# Fitting a nanobody to ribosomal protein bL21

How does a binder grip a surface where greasy side chains lie beside charges and exposed backbone? This site on bL21, a large ribosomal subunit protein from the FCB group of bacteria, poses that problem. Its strands offer isoleucine, leucine and valine alongside glutamate, glutamine and lysine, with loops nearby.

The target sequence: MYAIVEIAGQQFKVEKDQNLFVHRLNAHNEGESLSFDKVLLVDNGGNVKVGTPTVEGAKVTATVLEHLKGDKVIVFKKKRRKGYQKQNGHRQQFTKIKIDGITA

The starting nanobody: QVQLQESGGGLVQAGGSLRLSCAASGRTSSIFMRGWFRKAPGKEREFVAAIFYIFGDDYYADSVKGRFAFSRDNAKNTVYLQMNSLKPEDTAVYYCVAYTTSLDGGHPNGNYYYWGQGTQVTVSS

Folding the sequences together gives this model.
């Protein structure tokens, strides 16, 4: 069983017990349980449901494992700083989460 | 803004075939999903087929698996639905959809979901 879910503006294909790196979830602490309801697709053993735009009643639950700052980022085509802030303008900020389950 | 135009619907006998087309125009570079839904009279709109471009996989409803095939022509920003072995229960208005992501200043601004006007498919027994 897997789902396609939108987290922090990006789409991810997820399954139970998977670890993901998503854009930093600033409002949430390490160890916190989260629920994502922007589920675009659920595939349950070949039975596919696609939302219009979201699958009604579907949720993806996850636990925040850690917040990370990228200290080494290879950015092809756009290596230049954008000039937002010198100290962390080009540090990519991520949150590692564990997918606890998919309710559909 | 994305505009979708379906074509290829019509009347066909059971067992026959049709190919639907959906051309996209406008700001198509942010499309991450294209798909087909259908609505029969007295029924809710139902999923038929889709592709999520970043994953490259095709998805089908159980009722059409093995009979319908999704394809695309990226140069024309067009997706197709080849419908074979048509049954009277396939009679519906078929809508194409496109899901897009909009970015503002390098940050996600939201997702936008566009629907075509629909094309009628009628399968006679």
């Amino acid at each position: 069983m897997y789902a396609i879910v939108e987290i922090a503006g990006q789409q991810f294909k997820v399954e139970k017990d998977q670890n993901l790196f998503v854009h930093r979830l600033n409002a949430h602490n390490e160890g916190e349980s989260l629920s994502f309801d922007k589920v675009l697709l659920v595939d349950n053993g070949g039975n596919v449901k696609v939302g219009t735009p979201t699958v009604e009643g579907a949720k993806v639950t996850a636990t925040v494992l850690e917040h990370l700052k990228g200290d080494k980022v290879i950015v092809f085509k756009k290596k230049r700083r954008k000039g937002y802030q010198k100290q962390n303008g080009h540090r990519q900020q991520f949150t590692k989460i564990k997918i606890d389950g998919i309710t559909a | 803004q994305v505009q979708l135009q379906e074509s290829g619907g019509g009347l066909v006998q059971a067992g026959g075939s049709l190919r639907l087309s959906c051309a996209a125009s406008g700001r198509t570079s942010s499309i991450f999903m294209r798909g087909w839904f259908r609505k029969a009279p007295g029924k809710e709109r139902e999923f038929v087929a889709a592709i999520f471009y970043i994953f490259g996989d095709d998805y089908y409803a159980d009722s059409v698996k093995g009979r319908f095939a999704f394809s695309r022509d990226n140069a024309k920003n067009t997706v197709y639905l080849q419908m074979n072995s048509l049954k009277p229960e396939d009679t519906a208005v078929y809508y194409c959809v496109a899901y897009t992501t909009s970015l503002d200043g390098g940050h996600p601004n939201g997702n936008y979901y566009y629907w075509g006007q629909g094309t009628q498919v009628t399968v006679s027994s």

Numbering runs sequentially along each chain and follows no antibody scheme. All structures and effects here are computed predictions of the interface, not measurements. Each variant is built on, and compared with, the best design so far, called the parent.

## CDR2 and the target's strands

The binder's Phe52, in CDR2, rests on the target's Ile4, Leu40 and Leu41. Is F52H a predicted upgrade for binding? No, it is a downgrade. The variant has no reliable pose, so its contacts are unknown, but a polar imidazole plausibly suits this greasy patch less than a phenyl ring does.

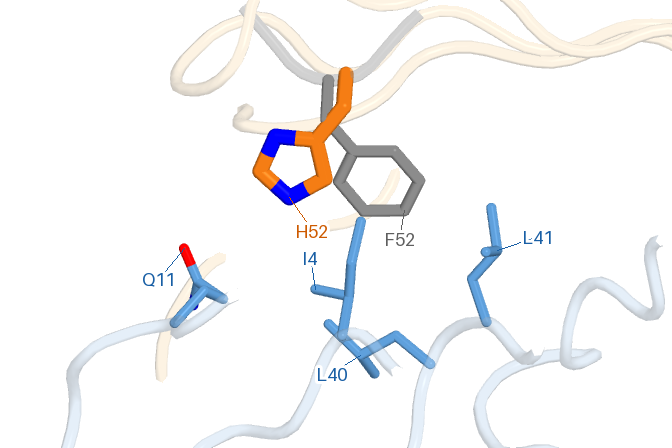
F52H near target Ile4, Gln11, Leu40 and Leu41, with the old side chain gray, the new one orange and target residues blue. The close-ups each come from a single predicted structure, whose polar contacts are dashed; some don't hold up in repeat predictions, and the text doesn't count them.

In the same loop, Phe55 lies against target Ile4, Phe12 and Lys13. Which way does F55L move predicted binding? Downward, and the docking becomes uncertain. Leucine is also hydrophobic, so the broad, flat ring may be what matters.

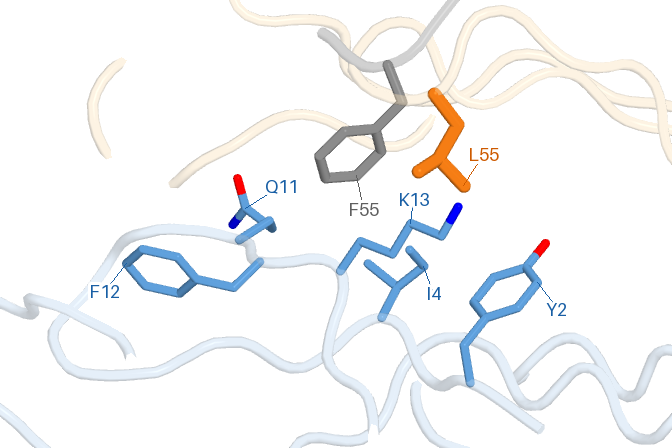
F55L near target Tyr2, Ile4, Gln11, Phe12 and Lys13.

Now combine F32N, F52M and G105I. Phe32 in CDR1 touches target Gln11 and Leu40, Phe52 covers the greasy patch, and Gly105 in CDR3 has no lasting contact. Is the trio expected to weaken or strengthen binding? It weakens it, leaving no trustworthy pose. Losing two aromatic rings could be costly, but this variant cannot apportion the blame.

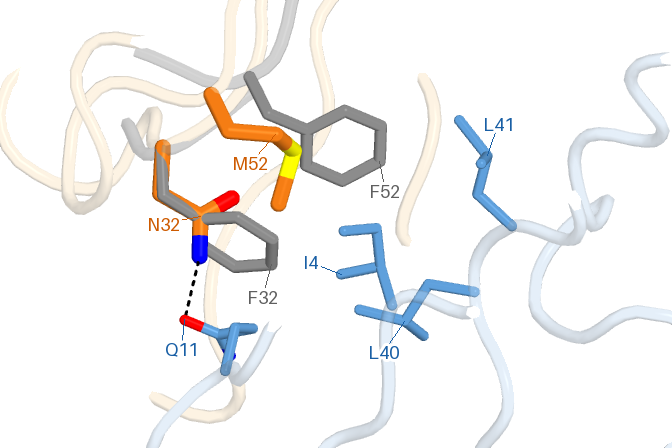
F52M and F32N near target Ile4, Gln11, Leu40 and Leu41.

Take F52M alone, replacing the ring over target Ile4, Leu40 and Leu41. Is its effect on predicted affinity positive, negative or null? Negative, again with an uncertain pose. Methionine is nonpolar but flexible, which suggests that the patch needs shape as well as grease.

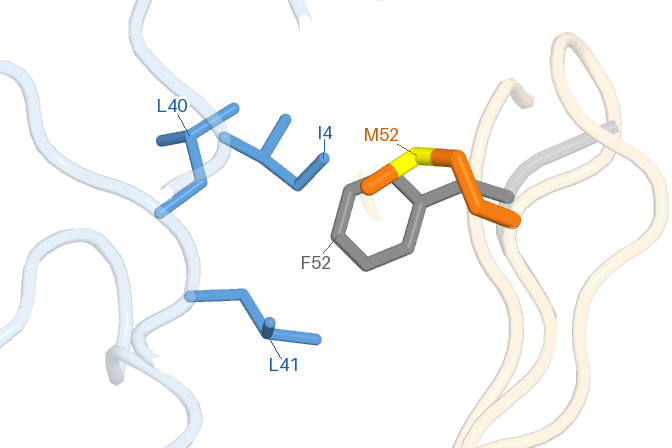
F52M near target Ile4, Leu40 and Leu41.

## Where loops and strands meet

Tyr99 in CDR3 hydrogen-bonds to the backbone of target Gly51 and leans on Pro53. Does Y99N improve on the parent in the prediction? Yes, it is an upgrade, and this variant becomes the parent.

Asn99 only grazes target Leu40 and Pro53. The binder's Tyr113 takes over the bond to Gly51, while its Lys65 loses one to the backbone of target Gly46. These contacts do not explain the gain, though a smaller residue may let CDR3 settle more comfortably.

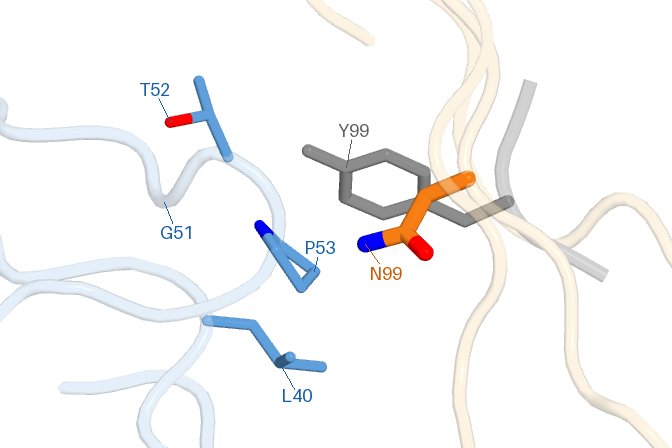
Y99N near target Leu40, Gly51, Thr52 and Pro53.

Return to the binder's Phe52, on target Ile4, Leu40 and Leu41. In which direction does F52S shift computed binding? Steeply downward, with no dependable pose. Small, polar serine would leave the patch largely uncovered, which may be why it fares so much worse.

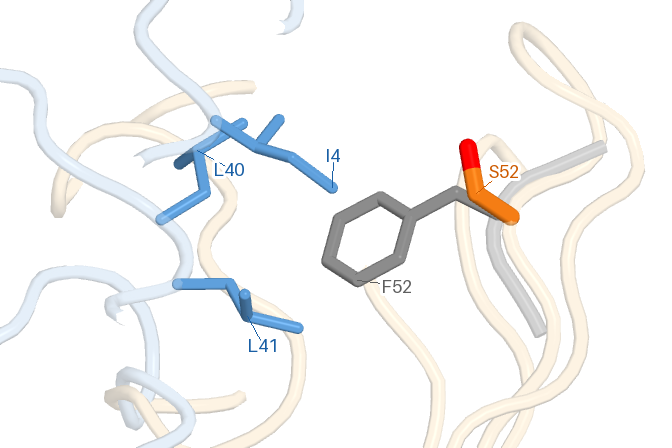
F52S, laid onto the parent's pose, near target Ile4, Leu40 and Leu41.

Asn111 in CDR3 has no consistent partner on the target. Does N111L weaken or strengthen modelled binding? Neither: it holds about steady, and the parent stays.

Leu111 does reach target Lys38 and Pro53. The binder's Phe52 adds target Val50, Lys65 regains its bond to Gly46, and the bond to Gly51 passes from Tyr113 to Asn99. Extra contacts need not add up to a better design.

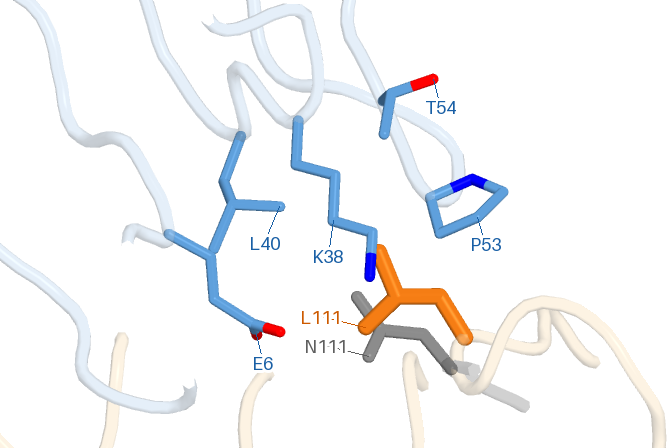
N111L near target Glu6, Lys38, Leu40, Pro53 and Thr54.

Tyr59 in CDR2 sits against target Tyr2 and Leu41 and hydrogen-bonds to Lys13. Is the predicted effect of Y59R positive, negative or null? Strongly negative, and the binder's placement is in doubt. Arginine probably both forfeits the ring's packing and brings a positive charge too near the target's lysine.

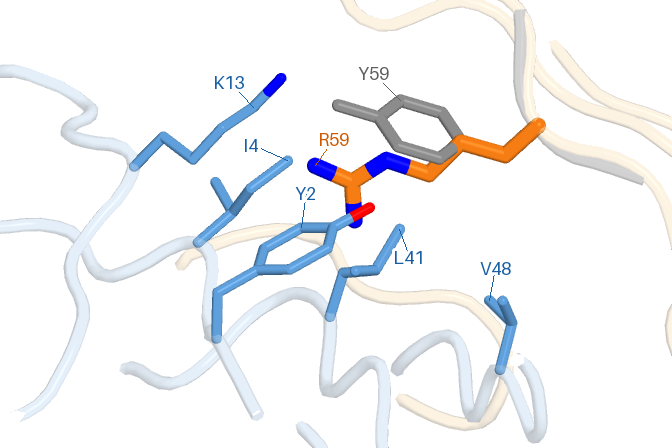
Y59R, laid onto the parent's pose, near target Tyr2, Ile4, Lys13, Leu41 and Val48.

Pro108 in CDR3 makes no regular contact with the target. Should we expect P108I to be an upgrade? No, it is a downgrade, without a convincing pose. No lost contact accounts for this, but proline restricts the backbone and may help hold the loop's shape.

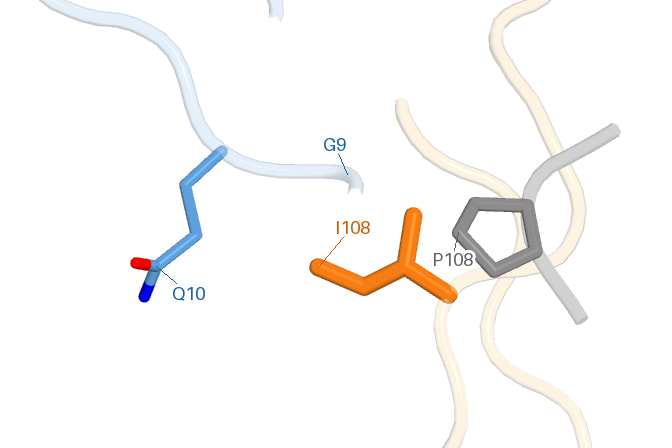
P108I near target Gly9 and Gln10.

## Around the target's Gln11 and Pro53

Consider I54R, T101M and N111L together. Ile54 in CDR2 brushes target Gln11, Thr101 in CDR3 brushes Glu6 and Gln11, and Asn111 has no stable contact. Which way does predicted binding go? Sharply upward, and all three edits pass into the new parent.

Arg54 lies along target Gln11 and hydrogen-bonds to its backbone, Met101 meets Glu6, and Leu111 covers Lys38 and Pro53. Elsewhere, the binder's Lys65 recovers its bond to Gly46 and Asn99 settles on Pro53, while Tyr113 loses its bond to Gly51 and Trp115 leaves target Thr52.

Three loosely engaged positions now touch the target, a likely source of the gain. N111L alone made little difference, so the other edits probably contribute, but their shares are unknown.

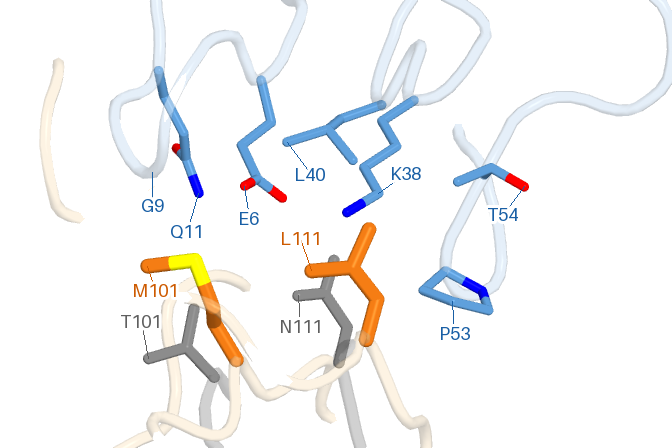
N111L and T101M near target Glu6, Gly9, Gln11, Lys38, Leu40, Pro53 and Thr54.

Tyr113 in CDR3 now presses on target Thr52 and Pro53. Is Y113A predicted to weaken or strengthen binding? It strengthens it greatly, and the edit is carried forward.

Ala113 keeps only the contact with target Thr52, but the binder's Val97 and Trp115 now reach that threonine too, and Tyr59 reaches target Val48. The bulky ring may have been holding its neighbours away from the target.

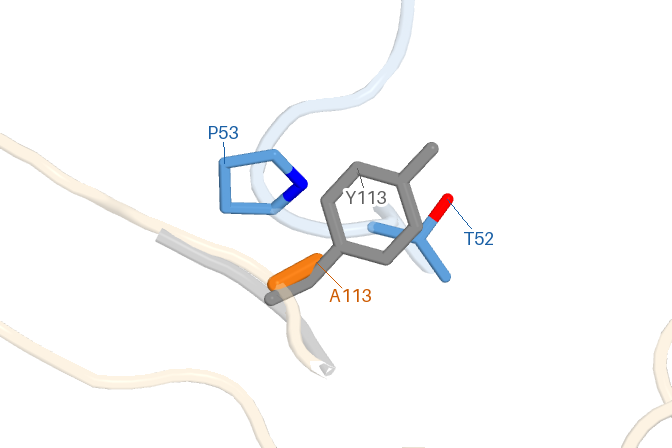
Y113A near target Thr52 and Pro53.

The binder's Arg54 packs against target Gln11 and bonds to its backbone. Is the effect of R54T on computed affinity positive, negative or null? Essentially null, so arginine stays. Thr54 also packs against and hydrogen-bonds to Gln11, and Ala113 picks up target Pro53. A polar partner for the glutamine seems to be enough, without the charge.

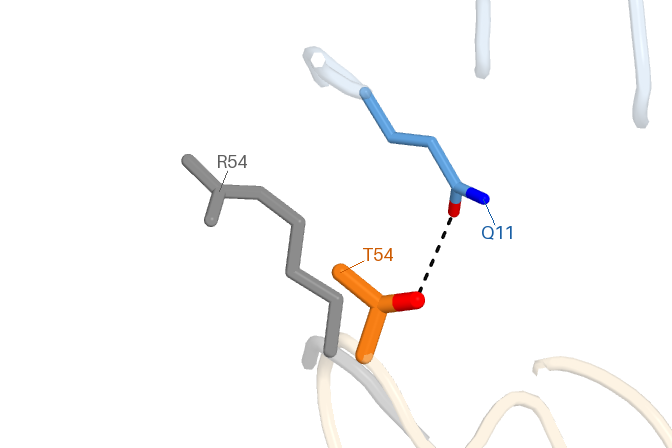
R54T near target Gln11.

Next come F52W, N99H and L111R together. In the parent, Phe52 covers target Ile4, Leu40, Leu41 and Val50. Asn99 bonds to the Gly51 backbone and touches Pro53, and Leu111 rests on Lys38 and Pro53. Is this set a predicted upgrade? No, it is a large downgrade.

Trp52 keeps the patch and adds a hydrogen bond to target Gln11. His99 touches target Thr52 and Pro53 but lacks the backbone bond. Arg111 keeps leucine's contacts and forms a salt bridge with target Glu6, yet sits close to the positive Lys38.

The binder's Met101 loses Glu6 and Val97 loses target Thr52, while Phe37 gains Val50 and Tyr59 trades Val48 for packing against Tyr2 and Lys13. Repulsion, crowding or the missing bond could each be responsible, and no single edit can be blamed.

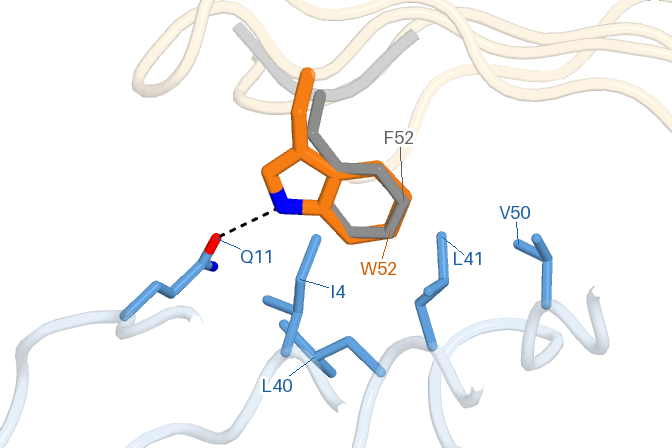
F52W near target Ile4, Gln11, Leu40, Leu41 and Val50.

## The rim of CDR3 and CDR1

Tyr112 in CDR3 only skims target Pro53. In which direction does Y112S move modelled binding? There is no real shift, and the parent is kept. Ser112 skims the same proline, so the ring apparently contributes little here.

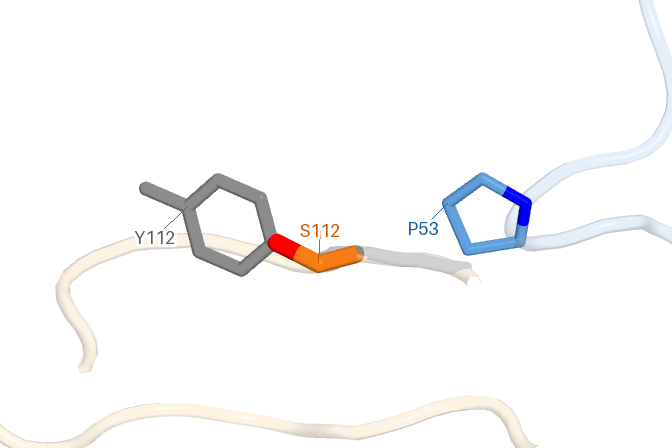
Y112S near target Pro53.

Phe32 in CDR1 lies against target Gln11 and Leu40. Does F32Y weaken or strengthen predicted binding? Neither, so phenylalanine remains. Tyr32 makes the same contacts, suggesting that the ring does the work and the hydroxyl is simply tolerated.

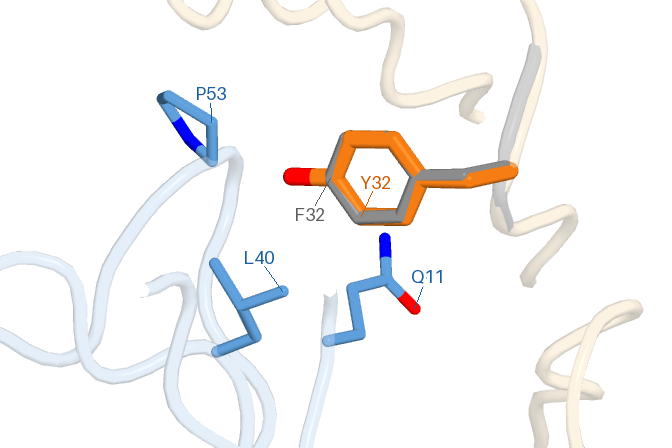
F32Y near target Gln11, Leu40 and Pro53.

Met101 in CDR3 nestles against target Glu6 and Gly9. Is the expected effect of M101Q positive, negative or null? About null, and methionine is retained. Gln101 hydrogen-bonds to Glu6 and to the Gly9 backbone. Those bonds may only repay the lost packing and the cost of stripping water from an amide.

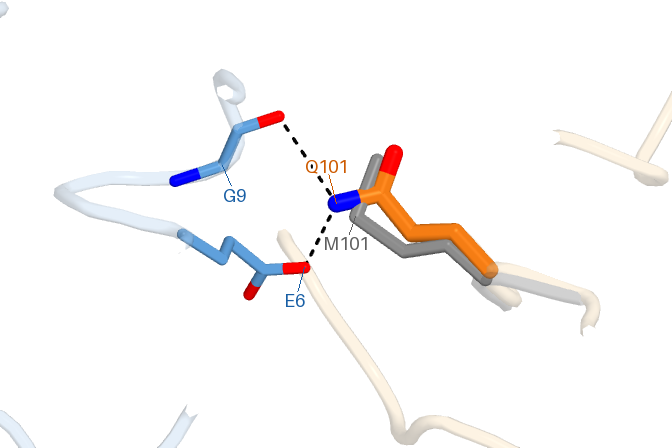
M101Q near target Glu6 and Gly9.

## What this target wants

The best design carries I54R, Y99N, T101M, N111L and Y113A. It is predicted to bind far better than the start, with a confidently modelled interface.

Its sequence: QVQLQESGGGLVQAGGSLRLSCAASGRTSSIFMRGWFRKAPGKEREFVAAIFYRFGDDYYADSVKGRFAFSRDNAKNTVYLQMNSLKPEDTAVYYCVANTMSLDGGHPNGLYAYWGQGTQVTVSS

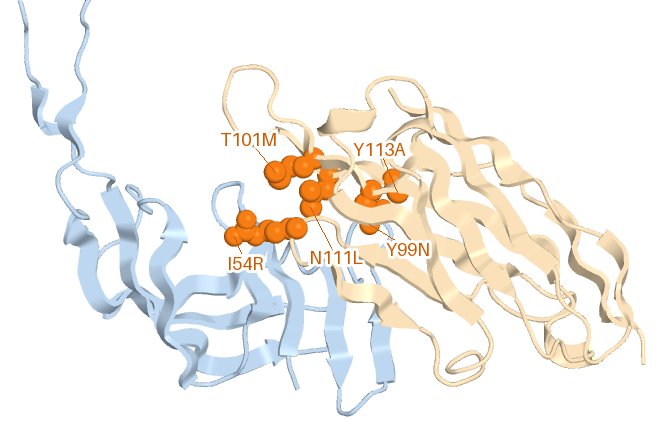
The final complex, with the target pale blue, the binder pale orange and side chains that differ from the start as orange spheres.

The predictions favor an aromatic core in CDR2: Phe52 over the target's Ile4, Leu40, Leu41 and Val50, Phe55 against Phe12 and Lys13, and Tyr59 by Leu41 and Lys13. Phenylalanine or tyrosine serves at binder position 32. The binder's Asp57 salt bridge to target Lys13 and its Phe47 packing against Val48 and Val50 are present at both start and finish, though neither is tested.

Beside the target's Gly51, Thr52 and Pro53, the models prefer less bulk, with asparagine at binder position 99 and alanine at 113. The rim is more forgiving: arginine or threonine at 54, methionine or glutamine at 101, and tyrosine or serine at 112. Leu111 fits against target Lys38 and Pro53, though it brings no clear predicted gain alone.

The predictions argue against giving up the CDR2 rings, replacing the binder's Pro108 with isoleucine, or putting arginine next to target Lys13. A positive charge near Lys38 is also suspect, but that evidence comes only from a combined variant.